Editing a minibinder against a YqaJ domain protein

The target is a eumetazoan YqaJ viral recombinase domain-containing protein, possibly just one domain of it: MLKWGTMNECEGVRAFTTATQMQVHESGLWLSQTGLLGASPDGLVGSSAVLEVKCPYGAREMTISEALHIKGFCVSKEGEKFSLREEHPYWHQVQGQLHLTARETCYFVVWTTKDSVIIPIARDDNWQPNLLALEDFFKAHMLPKLALPK

The starting binder has 66 residues: MENLLELMREKGILALEDLPQIMLAGDEDDEDGEEFKKELEHMSEEEKELFEEIKEFAEKLFGKRR

This is the structural model for those sequences.
Amino acid sequence: MLKWGTMNECEGVRAFTTATQMQVHESGLWLSQTGLLGASPDGLVGSSAVLEVKCPYGAREMTISEALHIKGFCVSKEGEKFSLREEHPYWHQVQGQLHLTARETCYFVVWTTKDSVIIPIARDDNWQPNLLALEDFFKAHMLPKLALPK
Amino acid sequence: MENLLELMREKGILALEDLPQIMLAGDEDDEDGEEFKKELEHMSEEEKELFEEIKEFAEKLFGKRR
Repeated sequence: MLKWGTMNECEGVRAFTTATQMQVHESGLWLSQTGLLGASPDGLVGSSAVLEVKCPYGAREMTISEALHIKGFCVSKEGEKFSLREEHPYWHQVQGQLHLTARETCYFVVWTTKDSVIIPIARDDNWQPNLLALEDFFKAHMLPKLALPK
Repeated sequence: MENLLELMREKGILALEDLPQIMLAGDEDDEDGEEFKKELEHMSEEEKELFEEIKEFAEKLFGKRR
């Protein structure tokens, strides 16, 4: 359904708090220094982390291990370790959140009705130049087209 | 979708949480991309072109290895 992730975000947050005993606080919108980029994590954890919850519709009745067989699934497993695939767009969303919030870790939660995983993802300093590239693109190519009948 | 356009038009903000659905919209094997593609059908041609430009740029940017 179009709203599956929104409807079940709270289940992913609950799975996180149950497993870790950490509190999750509302985040709101974080802006880049120029104000041209925004990120809105699903929550804040302590002073140094964010939370992002994904509830994949196609895997909603699978365990995460079963979902690994879906072509293009965002998570991979090496040995006993689950990882967010760095080529997947979600990895870039996570890095954007970490850079805009100046936080060090994203707890990336993938939740289904069968189980969930919590994948800690570190901020990658090599991702930082993408902020400038995205801002330059948006400023040069999008803002003029959006200007402004408003 | 409407929140994305609202942020861009009213505030001049590109929301990074919307990039994945835009990037995945052309992948028929991805259900979230298919949902965004269906929402695009209800947009003007100018809005569709806007999202295609974002997708093309993001794919070039994030496809590079670092």

The binder's L14 and L16 make backbone hydrogen bonds to a target loop at L36 and G38. Binder helix 2 lies against target P89, Y90 and Q93, and the following loop reaches target Y57 and G58. Helices 1 and 4 cover a largely hydrophobic target surface that includes L134, F137, F138 and M142.

Every structure and every change in binding here comes from computation, not measurement. Each trial edits the baseline, the best binder so far, and is compared with it.

1. Q: What do A to H at position 15 and F to T at position 62 do? A: Predicted binding is far weaker. H15 reaches target L29, but where F62 touches target H92, W127 and N130, the small, polar threonine keeps only H92. Lost aromatic packing is a plausible cause.

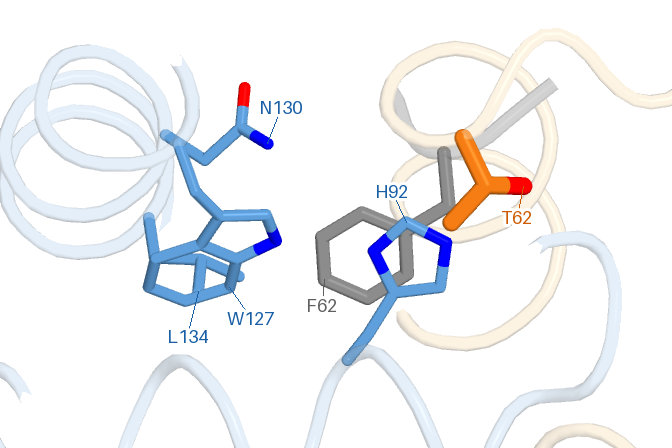
F to T at position 62, with the old side chain gray, the new one orange, and target H92, W127, N130 and L134 blue. Only one of the repeated predictions is pictured each time, with dashes for its possible hydrogen bonds; some don't hold up in repeat predictions, and the text doesn't count them.

2. Q: What about L to A at position 14 and L to E at position 16? A: The pair is predicted to be very damaging, and the binder cannot be placed reliably. The original leucines contact target L37, F138, G96 and L100, so shrinking one and charging the other probably undermines a hydrophobic anchor.

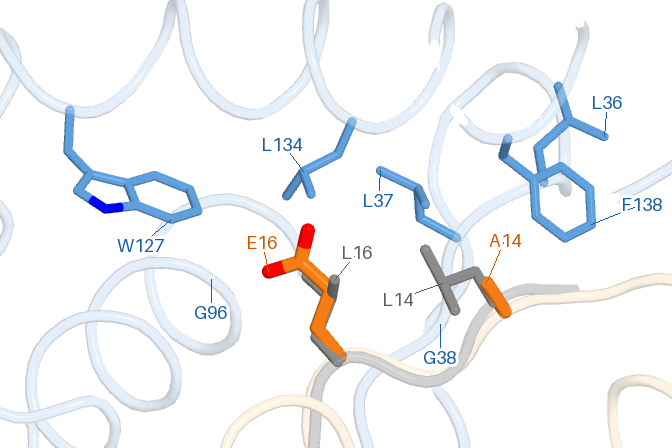
L to A at position 14 and L to E at position 16, with target L37, G38, G96 and F138.

3. Q: How do E to R at position 31 and F to Y at position 62 fare? A: Computed binding is about the same. R31 gives up the contacts with target Y57 and G58, while tyrosine keeps a ring against target H92 and W127, apparently an adequate substitute.

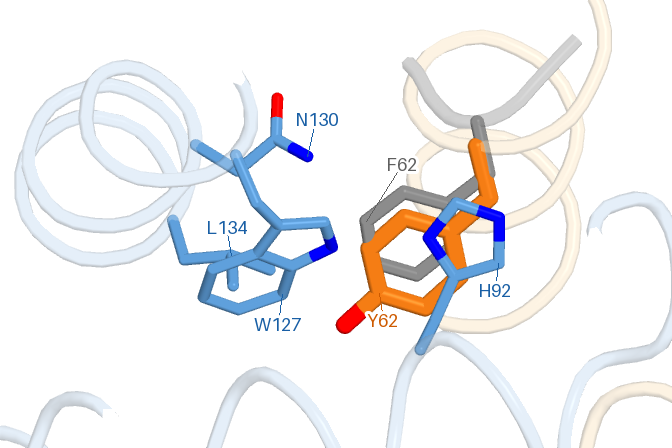
F to Y at position 62, with target H92, W127 and N130.

4. Q: What follows from P to Q at position 20 and L to I at position 50? A: They are predicted to be tolerated, without gain. Glutamine covers target P89, Y90 and Q93 as proline does. Isoleucine loses target L146 but stays on M142, so most local packing survives.

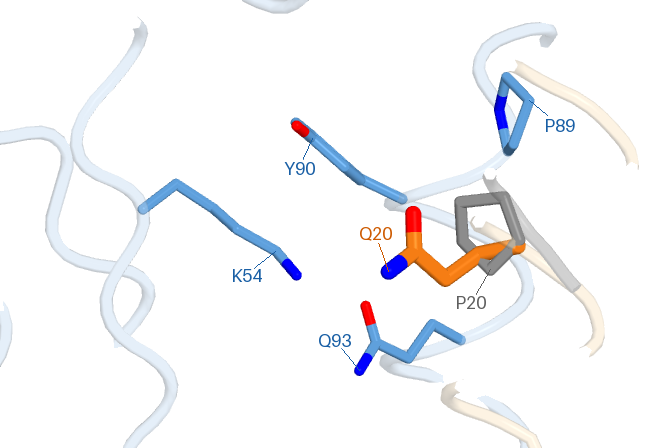
P to Q at position 20, with target P89, Y90 and Q93.

5. Q: What happens with A to S at position 15 and E to L at position 34? A: Computed binding goes up, and both edits enter the baseline. Their own contacts do not explain it: position 15 still only grazes target G38, and position 34 has no lasting partner. Nearby, binder E17 gains a hydrogen bond to target Q93, though it also nears the like-charged target E52.

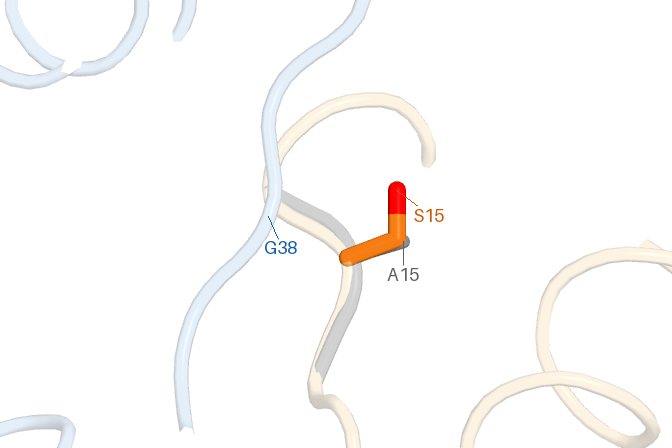
A to S at position 15, with target G38.

6. Q: What about P to A at position 20 and Q to A at position 21? A: Predicted binding hardly moves. A20 loses target Y90 but retains P89 and Q93, which seems sufficient. Neither residue at position 21 holds on to the target.

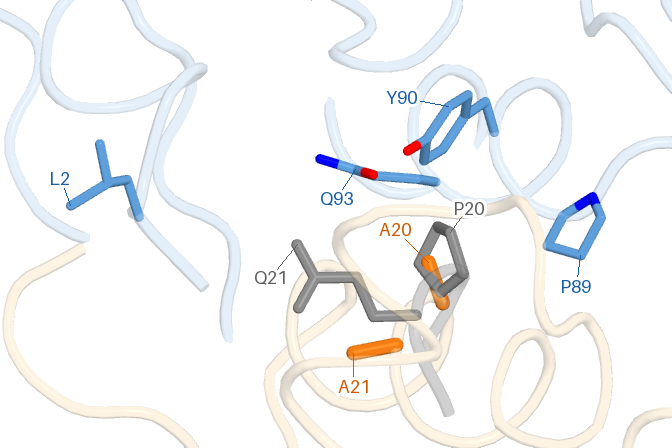
P to A at position 20 and Q to A at position 21, with target P89, Y90 and Q93.

7. Q: What do E to P at position 31 and I to L at position 54 do? A: They are predicted to stabilize the complex, and both join the baseline. E31 only brushes the target, whereas P31 rests against target P56, G58 and I70 and makes a backbone hydrogen bond with G58. Proline may stiffen the loop in a suitable shape. L54 keeps target F137 and M142 and could also contribute.

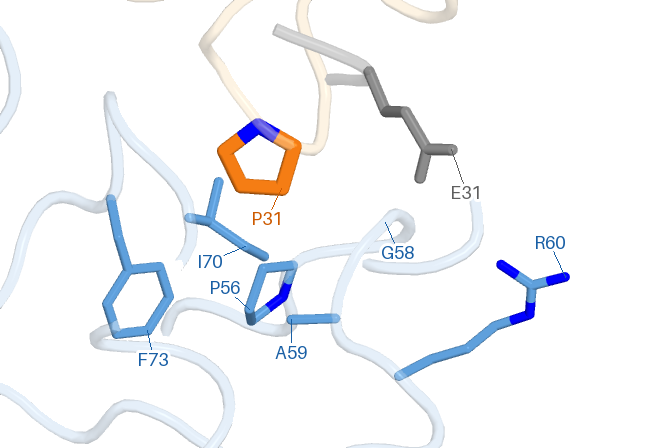
E to P at position 31, with target P56, G58 and I70.

8. Q: How do L to F at position 16 and M to L at position 23 fare? A: The pair is computed to be neutral. F16 reaches additional target residues, including L37, L100, W127 and L134, while L23 stays on target P89. Binder E17 loses its hold on target Q93, which may offset the extra packing.

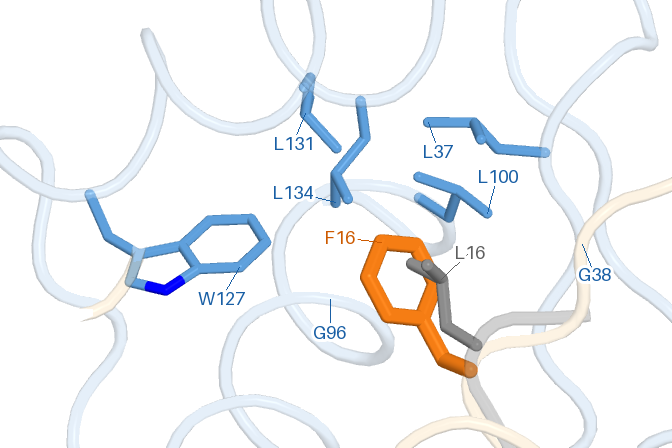
L to F at position 16, with target L37, L100, W127 and L134.

9. Q: And M to L at position 23 with L to M at position 24? A: Predicted binding is weaker. Both positions keep their partners among target H88, P89 and Y90, but binder D29 loses target K71 and G72, and binder P31 trades target P56 for Y57. The cost may lie in that disturbed loop.

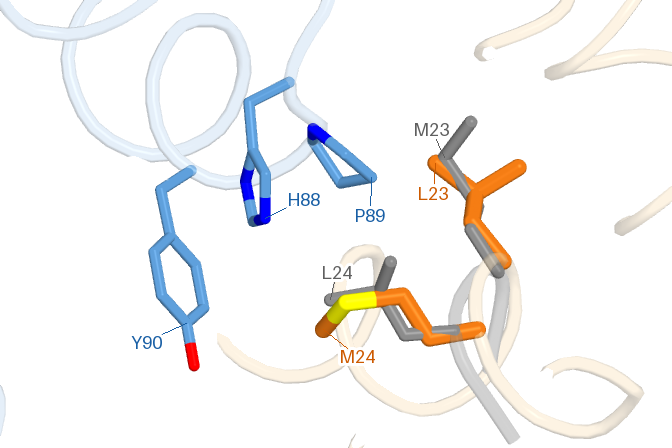
M to L at position 23 and L to M at position 24, with target H88, P89 and Y90.

10. Q: What comes of E to D at position 2 and G to N at position 12? A: Computed binding stays level. Position 2 has no stable contact either way, and N12 settles against target L143, which glycine only skims, with no evident benefit.

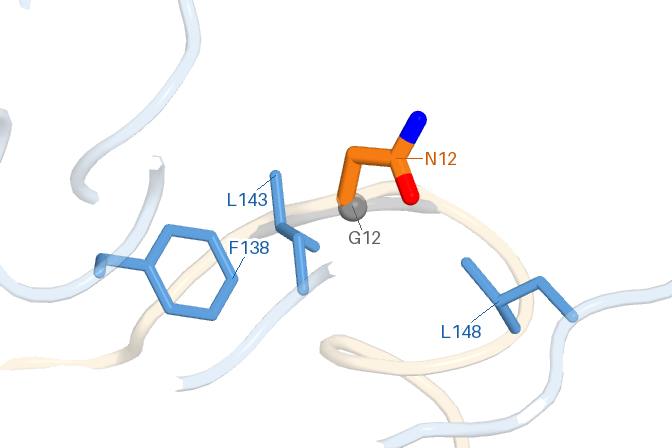
G to N at position 12, with target F138, L143 and L148.

11. Q: What about D to E at position 30 and L to M at position 50? A: Predicted binding is essentially unchanged. Flexible, nonpolar methionine preserves the contacts with target M142, K145 and L146. The longer E30 gains a hydrogen bond to target H88, perhaps balanced by binder L24 leaving target H88 and Y90.

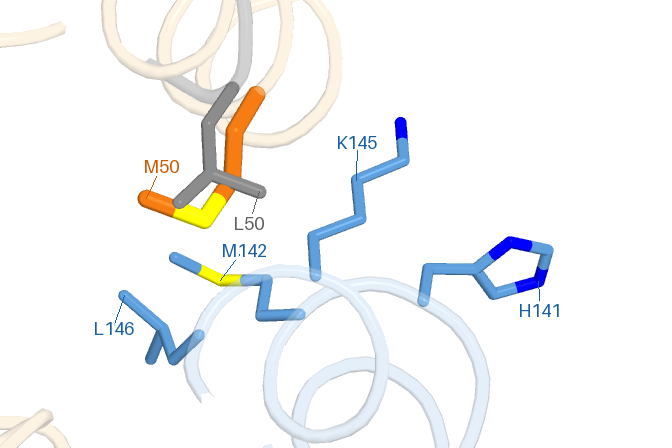
L to M at position 50, with target M142, K145 and L146.

12. Q: What happens with M to S at position 8 and L to H at position 24? A: They are predicted to destabilize the complex greatly. S8 keeps target F138 but loses M142 and L146, and H24 keeps target P89 but loses H88 and Y90. Each replaces a hydrophobic side chain with a more polar one, so either could be responsible.

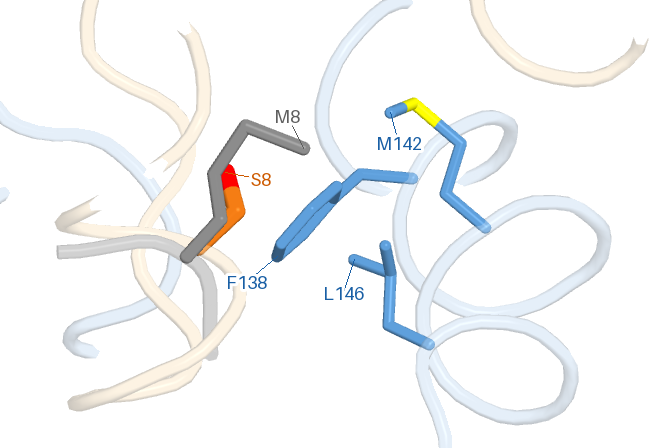
M to S at position 8, with target F138, M142 and L146.

13. Q: How do L to W at position 50 and F to L at position 57 fare? A: Computed binding goes down. Despite its bulk, W50 loses target K145. The smaller L57 loses target A133, and binder L61 leaves target N130. Helix 4 seems to need matching shape as well as hydrophobicity.

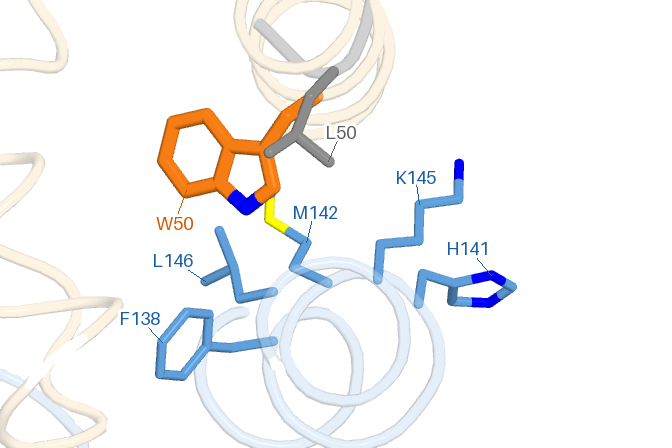
L to W at position 50, with target M142, K145 and L146.

14. Q: What do E to D at position 17 and F to Y at position 51 do? A: The pair is computed to be unfavorable. D17 retains the hydrogen bonds to target S40, Q93 and Q97 but no longer packs against those glutamines. Position 51 makes no sustained target contact, so the shorter acid is the likelier cause, though an effect within the binder remains possible.

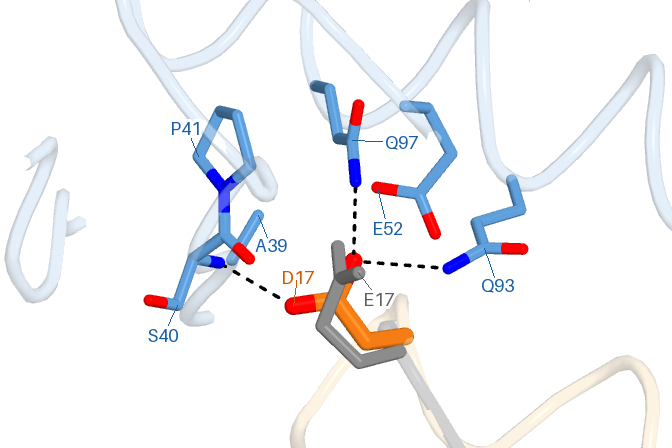
E to D at position 17, with target S40, E52, Q93 and Q97.

15. Q: What follows from L to F at position 14 and D to A at position 29? A: They are predicted to be tolerated, with little change. F14 reproduces leucine's packing and its hydrogen bonds to target L36 and G38. A29 loses target K71 but still bonds to G72. These bonds use the backbone, which may explain the latitude.

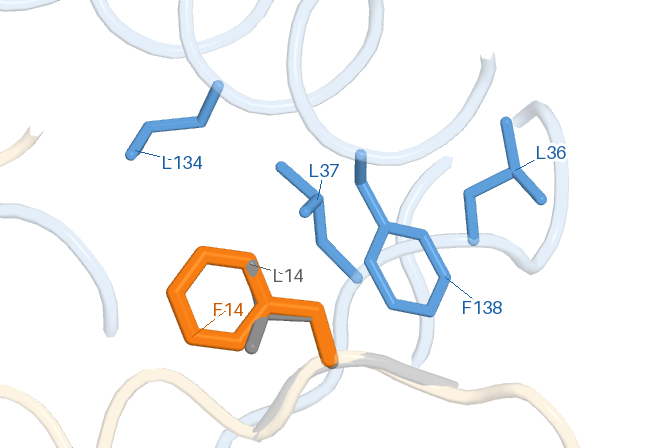
L to F at position 14, with target L36, L37 and F138.

16. Q: What about L to I at position 16 and P to E at position 31? A: Predicted binding is weaker. Isoleucine, branched nearer the backbone, keeps the bond to target G38 but trades target G96 for Q93. E31 touches target Y57 instead of P56, G58 and I70. This fits a useful role for proline, without isolating it.

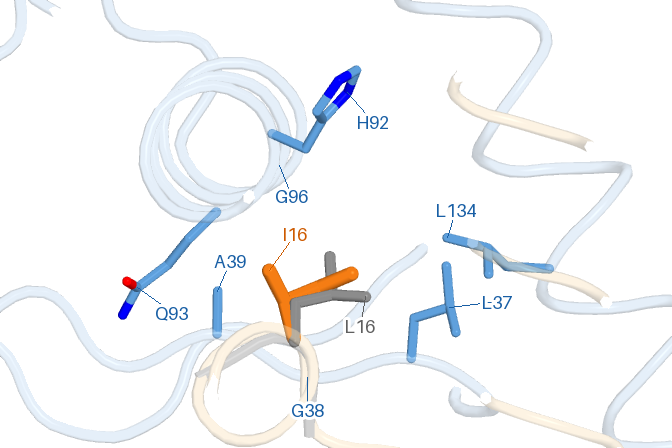
L to I at position 16, with target G38, Q93 and G96.

17. Q: What comes of P to Y at position 31 and D to Q at position 32? A: Computed binding goes down sharply. The binder shifts on the target, and Y31 lies against target M1 and Y57, without the bond to G58. Q32 loses aspartate's contact with target P56 and its hydrogen bond to the Y57 backbone. The larger residues probably disrupt the loop's fit.

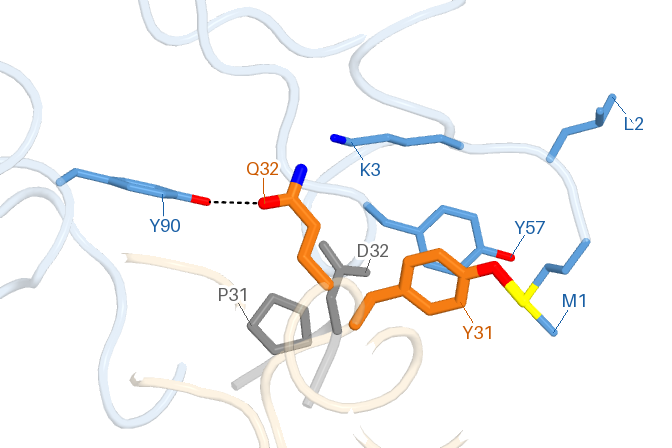
P to Y at position 31 and D to Q at position 32, with the old binder overlaid on the new pose, beside target M1, Y57 and Y90.

The best design is the baseline from trial 7, with far stronger predicted binding than the start. It carries A to S at position 15, E to P at position 31, E to L at position 34 and I to L at position 54.

Its sequence is: MENLLELMREKGILSLEDLPQIMLAGDEDDPDGLEFKKELEHMSEEEKELFEELKEFAEKLFGKRR

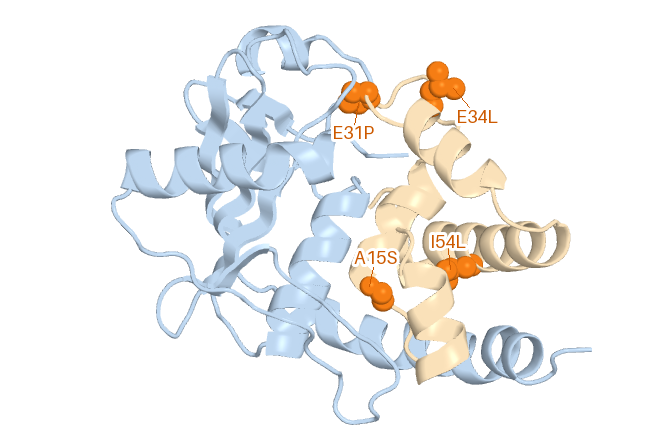
The final complex, with the target pale blue, the binder pale orange and side chains that differ from the start as orange spheres.

For this target, the predictions favor leucine or phenylalanine at binder positions 14 and 16, whose backbone pairs with the target loop around G38, followed by glutamate at 17 to reach target Q93 and Q97. They favor hydrophobic cover from binder M8, L24, L54, F57 and L61, with a medium-sized nonpolar residue at 50 and an aromatic ring at 62. Against target P56 to G58, the preferred binder loop has P31 and D32. Binder S15 and L34 are favored together, for unclear reasons.

Because the edits come in pairs, individual blame is uncertain. Still, the predictions argue against small or polar replacements at the hydrophobic anchors, a shorter acid at 17, tryptophan at 50 combined with leucine at 57, and larger residues at 31 and 32. Extra contacts alone do not ensure stronger predicted binding.